# Reshaping a minibinder surface against a Fur family regulator

Target, a Fur family transcriptional regulator from Siphonobacter (possibly one domain of it): MHSINHRIDAYCMERGIRKSIKRNQVATVLERIHESMDAEQVWLLLKKNHFQISIGAVYQALNWLVEHGFVEKQIQSDRKFIYQLSSSELNTSSVSGNEHSL

Starting minibinder, 92 residues: MIFTVEIVKKDGRISVRITSESTGTSAAVSFSDSASDSEIYDRIDELLLEVKRENGLSEDNVDALGAKVLNGLEYVRAEDSDVTLTPRYRAR

Backbone model:
């Protein structure tokens, strides 16, 4: 039972990947909201919480999280991409284990 | 104030041009379609700062413009073939 940040940090340590506060903050926003969001929404929430980050850095963080399986990326009908924690990370965040009907 | 964003993938390169429709001023950047995410997003940040300066945009407006640019850029980067996308942004 660990936050998304703990799981990302463990993942990075196991693989020798440099940790990133920006990735962790982006993932935290997605964990807290529990709904899909576009990159601008993520970025606005980070600024509202006093985290200094450029929109470019938000995209870079989101793309890293998608590449490494923490975030799912979907296209909406207007060529807009939305993001949410992957199904496996959402299940882990709810501390369900195999509690879901899978 | 309306901005036209032109994002073009052609011949292994991507270019992004942002033009103010009211003043006709524009700024652009280009990079390889295989450039790293770090290079691409740093180049876009620099472009957005230039547009902000040239047009006196508020932080909120340049950030919203940037979201439109980067969303369009993600679409263009995902396409295998040459493509042109021209989204628009209205400053508020």
């Amino acid at each position: 039972m660990h936050s998304i940040n703990h799981r990302i940090d463990a993942y990075c340590m196991e693989r020798g990947i440099r940790k990133s506060i920006k990735r962790n903050q982006v993932a935290t926003v997605l964990e807290r909201i529990h709904e899909s969001m576009d990159a601008e929404q993520v970025w606005l929430l980070l600024k509202k919480n006093h985290f200094q980050i450029s929109i470019g850095a938000v995209y870079q963080a989101l793309n890293w999280l998608v590449e490494h399986g923490f975030v799912e990326k979907q296209i909406q009908s207007d060529r807009k991409f939305i993001y949410q924690l992957s199904s496996s990370e959402l299940n882990t965040s709810s501390v369900s284990g195999n509690e879901h009907s899978l | 104030m309306i901005f036209t964003v032109e994002i073009v993938k052609k011949d292994g390169r991507i270019s992004v041009r942002i033009t103010s429709e009211s003043t006709g001023t524009s700024a652009a950047v280009s990079f390889s379609d295989s450039a790293s995410d770090s290079e691409i997003y740093d180049r876009i940040d620099e472009l957005l700062l230039e547009v902000k300066r040239e047009n006196g945009l508020s932080e909120d407006n340049v950030d919203a413009l940037g979201a439109k640019v980067l969303n369009g850029l993600e679409y263009v980067r995902a396409e295998d073939s040459d493509v042109t996308l021209t989204p628009r942004y209205r400053a508020r």

Fur family proteins are typically metal-responsive repressors that bind DNA. The site on this one combined helices, strands and loops. Its helices offered W43, I55 and Y59 as greasy or aromatic surface, with E40, K47, Q60 and N63 as charged or polar neighbors. The strands added K73, K80, F81 and Y83, and the loops Q52, S54 and R79.

The starting binder met this surface mostly with two helices. On helix 1, its Y41 lay against the target's G56, Y59 and Q60 and hydrogen-bonded to N63. On helix 2, binder D63 paired with K47, A67 and L70 covered I55, N71 bonded to the target's backbone, and E74 reached K73. Binder L85, on a strand, touched R79.

Every structure and every verdict below was computed from a model's view of the interface; nothing was measured. The starting design was the first baseline, and a variant replaced it only when predicted to bind more tightly.

## Round 1: D45A + L70R

Binder D45, on helix 1, sat at the fringe of the site near the target's S54 and G56. L70, on helix 2, rested against I55 and Y59. The substitutions removed a charge at the first position and put a long, positive side chain at the second.

The variant was predicted to bind far more weakly, so the baseline stood. The model gave no reliable placement for either new residue. A likely reason is that arginine's charge suited the greasy I55 and Y59 poorly, though D45A may have contributed.

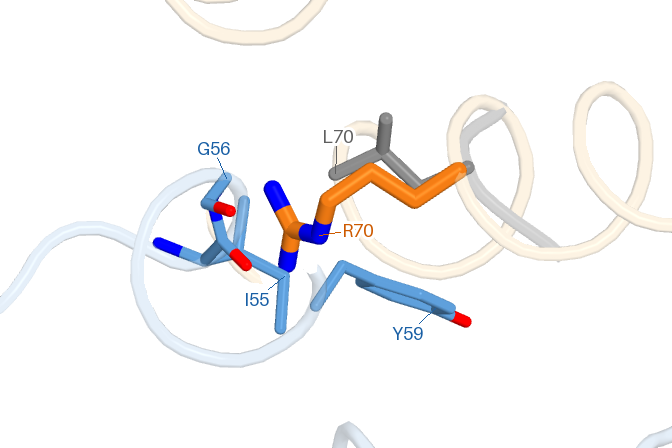
Close-up of L70R near the target's I55, G56 and Y59, laid onto the earlier pose, with the old side chain in gray, the new one in orange and the target in blue. Throughout, dashed lines are the polar contacts of just the one model drawn; the discussion ignores those that don't recur across predictions.

## Round 2: L70S + E74K

L70 was changed again, this time to a small polar residue. One helical turn along, binder E74 touched the target's Y59 and F81, hydrogen-bonded to N63 and formed a salt bridge with K73. Lysine reversed its charge.

Predicted affinity decreased sharply, and the baseline was kept. Neither new side chain was placed with confidence. Lysine facing the target's K73 would probably have swapped attraction for repulsion, while serine offered I55 little greasy surface.

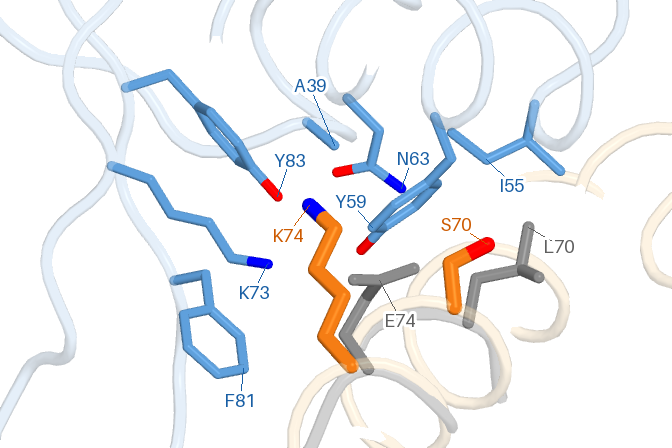
Close-up of E74K and L70S, laid onto the earlier pose, near the target's I55, Y59, N63, K73 and F81.

## Round 3: L70I + E74Q

The same two positions received milder substitutions. Isoleucine kept L70's greasy character but changed its shape, and glutamine kept E74's approximate size without its charge.

This variant was predicted to bind more weakly, and the baseline did not change. Its contacts could not be resolved. Losing the charge opposite K73 may have mattered, but the pair was not separated.

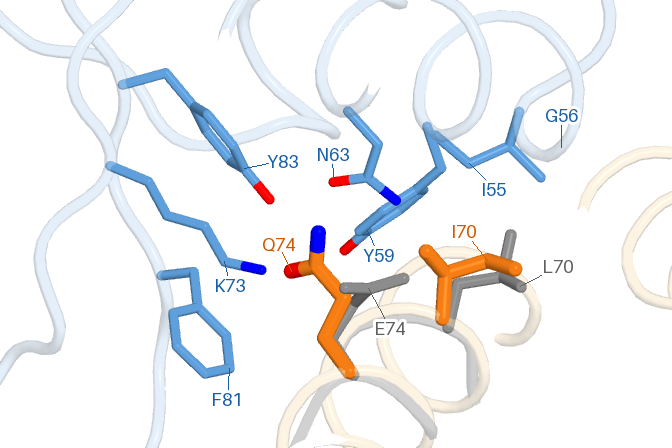
Close-up of E74Q and L70I, laid onto the earlier pose, near the target's I55, Y59, N63, K73 and F81.

## Round 4: D45E + Y75E

D45 became glutamate, one carbon longer with the same charge. Binder Y75, near the end of helix 2, had covered the target's I75 and R79; glutamate replaced its aromatic ring with an acid.

The model predicted weaker binding, so the baseline carried on. It did not settle on contacts for either residue. An acid near R79 might sound attractive, but glutamate also gave up the ring's broad surface, which is one possible explanation.

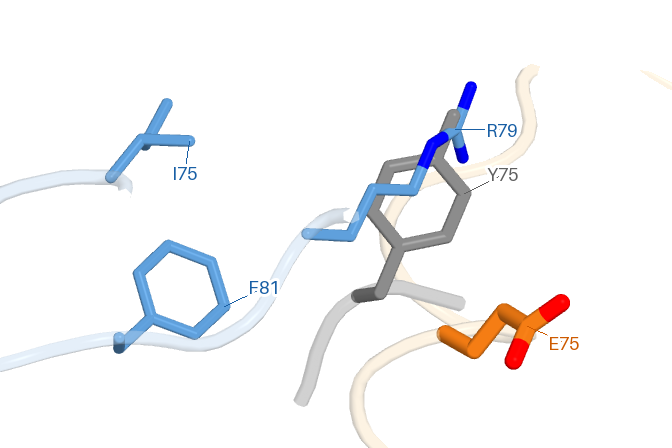
Close-up of Y75E near the target's I75, R79 and F81.

## Round 5: D45Y + E74N + R77Q

Three substitutions arrived together. D45 became a bulky tyrosine, E74 a shorter, neutral asparagine, and R77, which only grazed the target's N63 from helix 2, a neutral glutamine.

Predicted affinity dropped by a large margin, and the baseline remained. No new contact could be read with confidence. Asparagine could not replace E74's salt bridge to K73, a plausible part of the loss, but the other two changes cloud the picture.

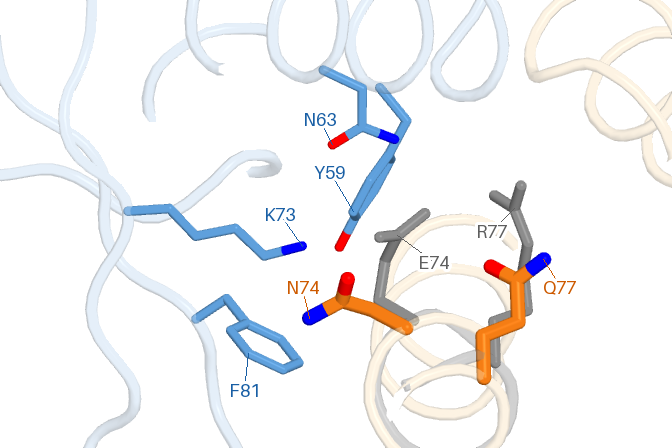
Close-up of E74N and R77Q, laid onto the earlier pose, near the target's Y59, N63, K73 and F81.

## Round 6: A64G + N71I + E74Q

Binder A64 lightly touched the target's E40. N71 hydrogen-bonded through its backbone to Y59 and through its side chain to the backbone of R79 and F81. The round trimmed A64 to glycine, made N71 greasy and neutralized E74.

The variant was predicted to bind much more weakly; the baseline stayed in place. The new arrangement was not resolved. Isoleucine cannot make side-chain hydrogen bonds, so losing those of N71 is a reasonable suspect, though not an isolated one.

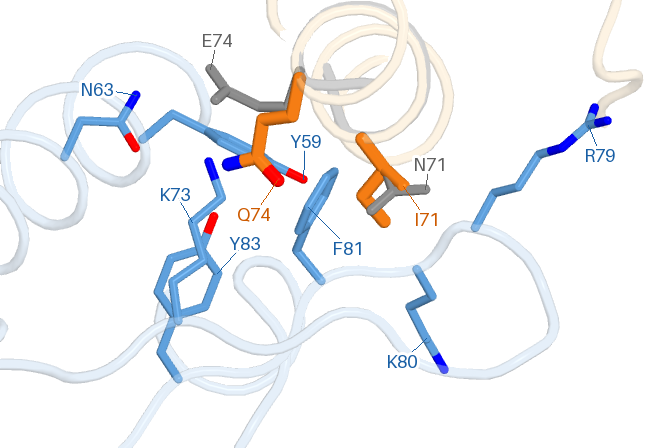
Close-up of E74Q and N71I, laid onto the earlier pose, near the target's Y59, N63, K73, R79 and F81.

## Round 7: Y41F + A64G

Y41F removed only the hydroxyl from a ring lying against the target's G56, Y59 and Q60, and with it the means of bonding to N63. A64G again trimmed the residue near E40.

Predicted affinity decreased, and the baseline held. The model was unsure where the altered residues sat. The missing hydroxyl may have cost something, but glycine, which loosens helices, came with it.

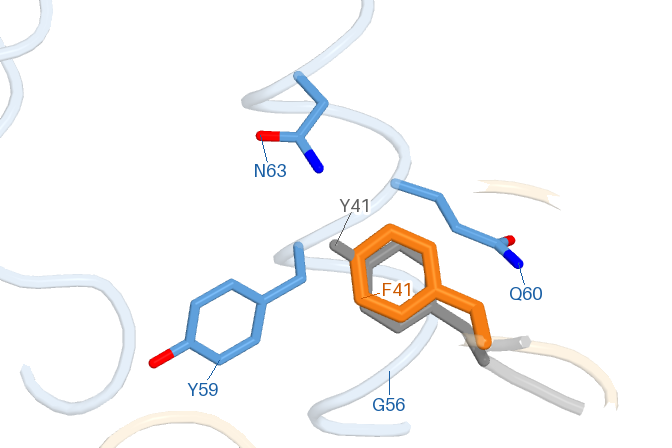
Close-up of Y41F near the target's G56, Y59, Q60 and N63.

## Round 8: Y41F + E74R + L85F

Y41F returned with new partners. E74R put a positive charge opposite the target's K73, and L85F enlarged the strand residue touching R79.

The result was a prediction of weaker binding, leaving the baseline as it was. Again, the new contacts were uncertain. Like charges at binder position 74 and target K73 offer the simplest explanation, without clearing the other two substitutions.

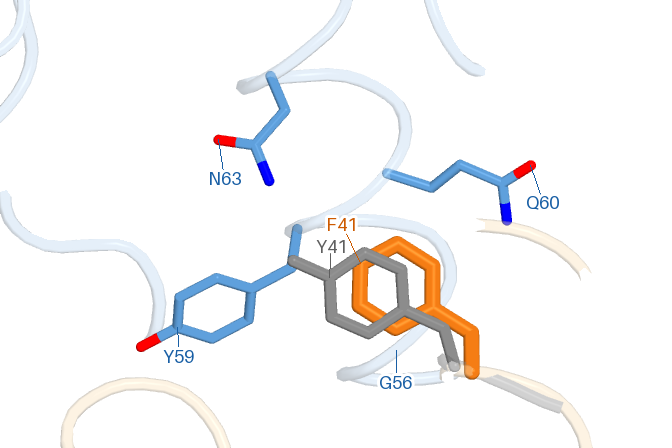
Close-up of Y41F, laid onto the earlier pose, near the target's G56, Y59, Q60 and N63.

## Round 9: D63S + A67S

Both substitutions fell on helix 2. Binder D63 touched the target's W43 and formed a salt bridge with K47, while A67 lay against E40 and I55. Serine is small and polar, so D63S gave up a charge and A67S gained a hydroxyl.

The variant was predicted to bind far more tightly and became the new baseline. S63 still touched W43, and S67 made a backbone hydrogen bond to Y59. Elsewhere, binder E59 took up both W43 and a salt bridge with K47, and D45 bonded to the backbone of G56. N71 lost its backbone bond to Y59 and its bond to the backbone of R79. The gain probably reflects this rearrangement, with E59 supplying the charge that D63 no longer did; the two serines cannot be credited separately.

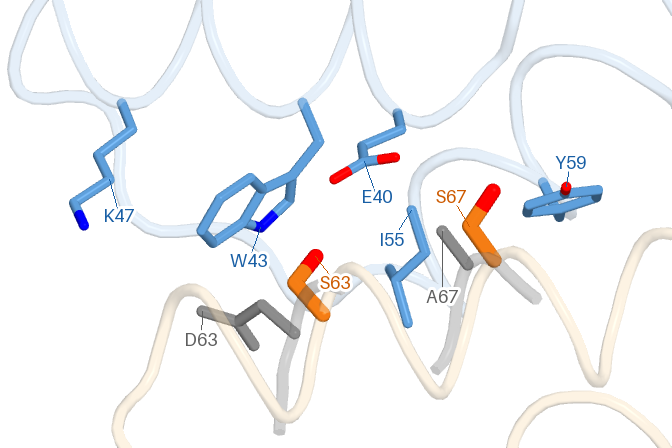
Close-up of A67S and D63S near the target's E40, W43, K47, I55 and Y59.

## Round 10: Y41F + D60V + E74Q

Y41F and E74Q came back on the new baseline, joined by D60V. Binder D60 had formed a salt bridge with the target's K47, Y41 still bonded to N63, and E74 still held N63 and K73 while touching F81.

Predicted affinity increased, and this variant became the baseline. F41 kept the tyrosine's neighbors and now lay against N63 as well. V60 touched W43, and Q74 hydrogen-bonded to K73 and Y83 while still meeting F81. Swapping an acid for a greasy residue beside W43 may have helped, with E59 still pairing with K47. Both Y41F and E74Q had appeared in weaker variants, so their effect seems to depend on their surroundings.

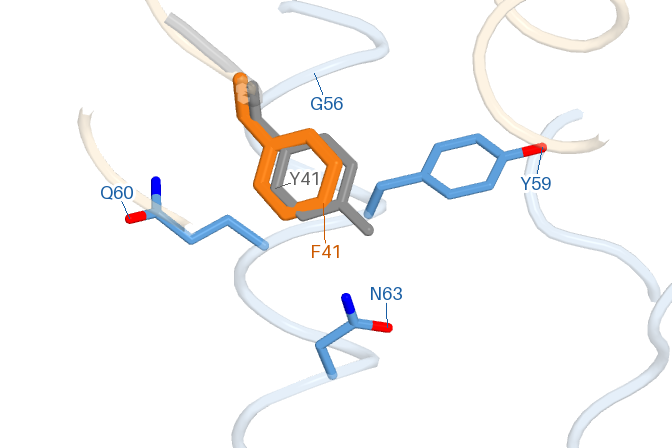
Close-up of Y41F near the target's G56, Y59, Q60 and N63.

## Round 11: D37T + F41H + E59L

Binder D37 sat at the edge of helix 1's contact, near the target's Q60 and N63. F41 covered G56, Y59, Q60 and N63. E59 touched W43, hydrogen-bonded to Q52 and paired with K47. The substitutions made these residues threonine, histidine and leucine.

The model predicted far weaker binding, and the baseline was retained. It gave no dependable contacts for the three replacements. Leucine cannot form a salt bridge with K47, a likely contributor.

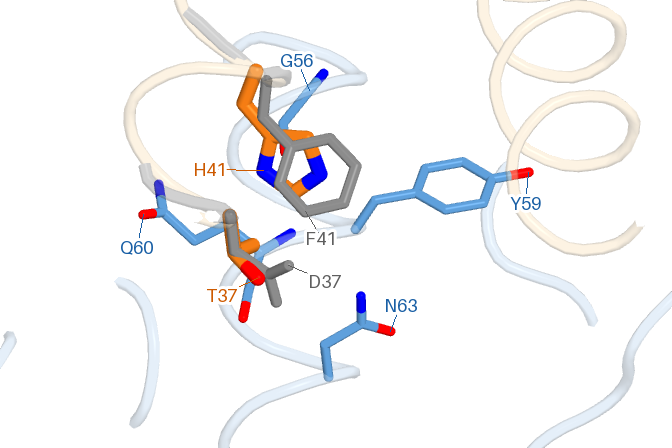
Close-up of F41H and D37T, laid onto the earlier pose, near the target's G56, Y59, Q60 and N63.

## Round 12: S67I + Q74H + Y75F

By now binder S67 hydrogen-bonded to the target's Y59 through both backbone and side chain. Q74 held K73 and Y83, and Y75 touched R79. Isoleucine, histidine and phenylalanine replaced them.

Predicted affinity fell steeply, so the baseline survived. The new side chains had no settled positions. Isoleucine lacks the hydroxyl that let S67 bond to Y59 and is bulkier, which may account for some of the loss.

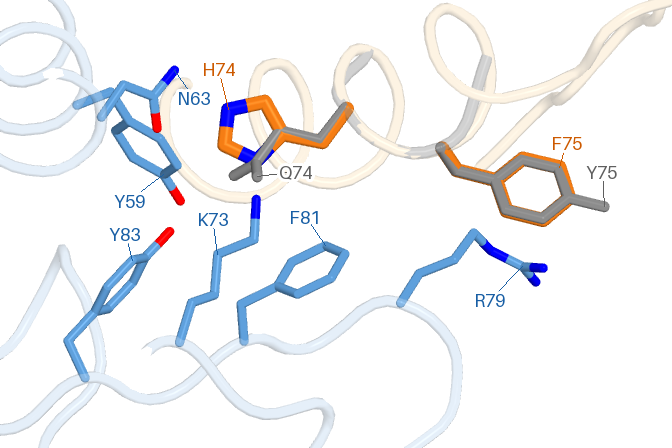
Close-up of Q74H and Y75F, laid onto the earlier pose, near the target's Y59, K73, R79, F81 and Y83.

## Round 13: S63W + G66V + Q74F

S63 was a small residue against the target's W43, and G66 came near I55. Tryptophan and valine added bulk at these positions, while Q74F exchanged a hydrogen-bonding side chain for a greasy ring.

This combination was predicted to bind far more weakly, and the baseline was unchanged. No trustworthy new contacts emerged. Crowding along helix 2 is a fair guess, as is the loss of Q74's polar bonds.

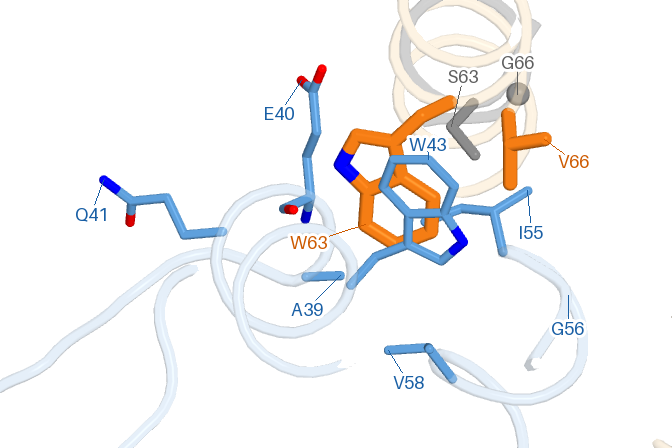
Close-up of S63W and G66V, laid onto the earlier pose, near the target's E40, W43, I55 and V58.

## Round 14: L70V + Q74F

Q74F was repeated, now beside L70V. Valine remained greasy but was shorter than the leucine that covered the target's I55 and Y59.

Predicted binding weakened greatly; the baseline persisted. The model could not place either residue with assurance. Phenylalanine cannot hydrogen-bond through its side chain to K73 or Y83 as Q74 did, and valine offered less surface, so either could have contributed.

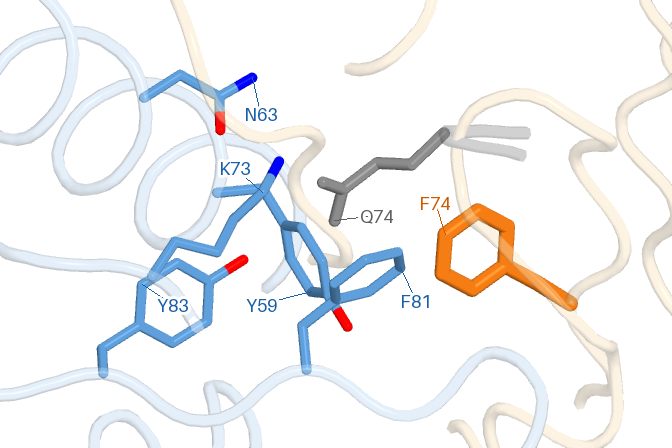
Close-up of Q74F, laid onto the earlier pose, near the target's Y59, N63, K73, F81 and Y83.

## Round 15: F41V + S67E

F41V replaced the ring against the target's G56, Y59, Q60 and N63 with a small greasy side chain. S67E put a larger, negative residue where serine bonded to Y59, in a neighborhood that included the target's own acid, E40.

The prediction was much weaker binding, and the baseline was not replaced. Contacts for the new pair stayed unclear. Valine's smaller surface and glutamate's charge near E40 are both plausible causes.

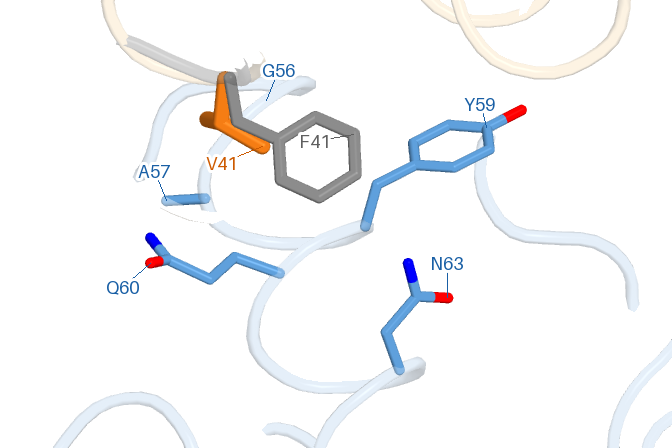
Close-up of F41V, laid onto the earlier pose, near the target's G56, A57, Y59, Q60 and N63.

## Round 16: E59Q + A64L

E59Q kept nearly the same size but removed the charge that paired with the target's K47. A64L enlarged the residue grazing E40.

Predicted affinity declined severely, and the baseline continued. This time the contacts were visible. Q59 kept only a faint touch on W43, while L64 settled against E40. V60 moved from W43 to K47, and S67 turned its side-chain bond from Y59 to E40 and gained contact with I55. N71 lost its bond to Y59. The missing charge opposite K47 probably hurt, though the larger leucine may also have shifted the helix.

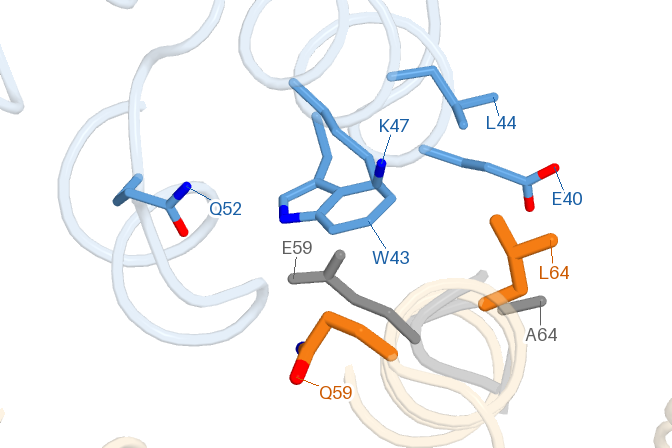
Close-up of E59Q and A64L near the target's E40, W43, K47 and Q52.

## Round 17: D45S + E59P + L70F

Binder D45 now hydrogen-bonded to the target's S54 and to the backbone of G56. D45S shortened it and removed its charge. E59P put proline into helix 2, and L70F placed a ring against I55 and Y59.

The variant was predicted to bind far more weakly, so the baseline endured. None of the three could be positioned reliably. Proline has no charge for K47 and tends to disrupt helices, making it a strong suspect but not a proven one.

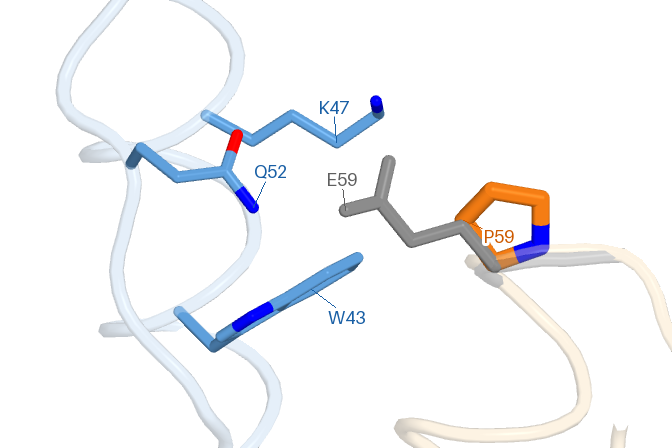
Close-up of E59P, laid onto the earlier pose, near the target's W43, K47 and Q52.

## Round 18: L48S + Y75L + L85G

These substitutions lay toward the edges of the interface. Binder L48 grazed the target's I55, while Y75 and L85 both touched R79. They became serine, leucine and glycine.

Predicted affinity was essentially unchanged, and the baseline was kept. S48 and G85 had no lasting contact with the target, but L75 reached F81 as well as R79. N71 exchanged its bond to Y59 for side-chain bonds to the backbone of R79 and F81, and S67 touched I55. These new contacts may have offset the lost ones.

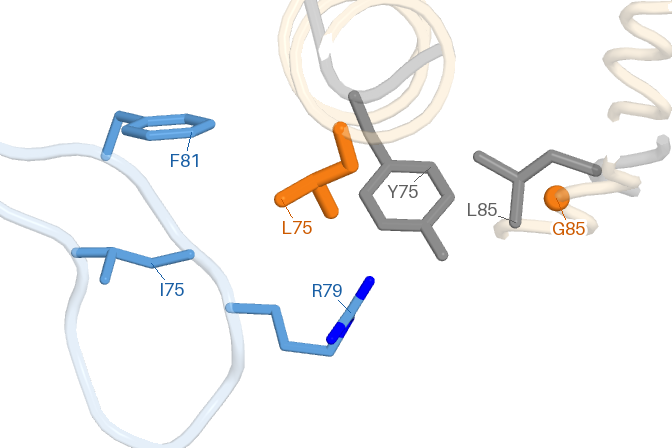
Close-up of Y75L and L85G near the target's I75, R79 and F81.

## Round 19: F41Y + E59M + S63F

F41Y restored the original tyrosine. E59M replaced the acid that held the target's K47 and Q52 with a greasy chain, and S63F put a large ring beside W43.

The model predicted far weaker binding, and the baseline remained. Y41 regained its bond to N63, M59 kept W43 but lost K47 and Q52, and F63 spread over A39, E40, W43, I55 and V58. S67 lost both bonds to Y59. More greasy contact evidently did not compensate, perhaps because the charge pair and the polar bonds were gone.

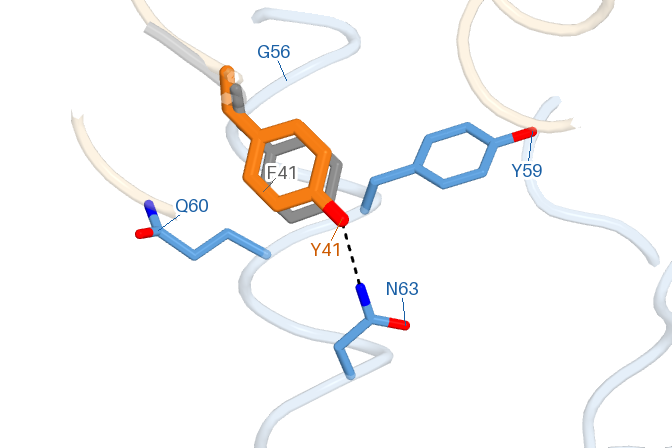
Close-up of F41Y near the target's G56, Y59, Q60 and N63.

## The best design

The best design was the variant from round 10, carrying Y41F, D60V, D63S, A67S and E74Q relative to the start. It was predicted to bind far more tightly than the starting design: MIFTVEIVKKDGRISVRITSESTGTSAAVSFSDSASDSEIFDRIDELLLEVKRENGLSEVNVSALGSKVLNGLQYVRAEDSDVTLTPRYRAR

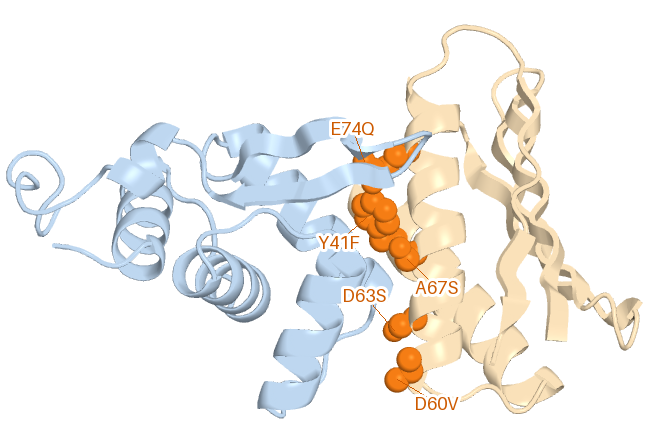
The whole final complex, with the target in pale blue, the binder in pale orange and the side chains that differ from the start as orange spheres.

## What this target wants from a binder

The predictions favor a helix 2 that alternates charge, small polar residues and grease. At binder position 59, they favor an acid facing the target's K47 and Q52: leucine, glutamine, proline and methionine all appeared in far weaker variants, though always with other changes. At position 70, leucine against I55 and Y59 looks best, since arginine, serine, isoleucine, valine and phenylalanine all came with predicted losses.

Positions 63 and 67 seem to want small side chains. Serine at both came with a large predicted gain, while bulky residues at 63, and isoleucine or glutamate at 67, came with large losses. Valine at 60 suits W43 in the best design, but it was never tested alone.

At position 41, an aromatic ring is the safest choice against G56, Y59 and Q60. Both tyrosine and phenylalanine can work, while valine and histidine appeared only in far weaker variants. Position 74 is best kept able to hydrogen-bond near K73 and Y83. Glutamine served there in the best design but not in every background, and positive or greasy replacements fared poorly. Asparagine at 71 and aspartate at 45 also deserve keeping, on thinner evidence.

The edge looks more forgiving: changing 48, 75 and 85 together left predicted affinity about level, although glutamate at 75 appeared in a weaker variant. What the predictions advise against is positive charge facing K73, bulk at 63 or 67, and giving up the acid at 59 for extra greasy contact. Because substitutions were always tested in groups, each lesson is a sound starting hypothesis, best checked one change at a time.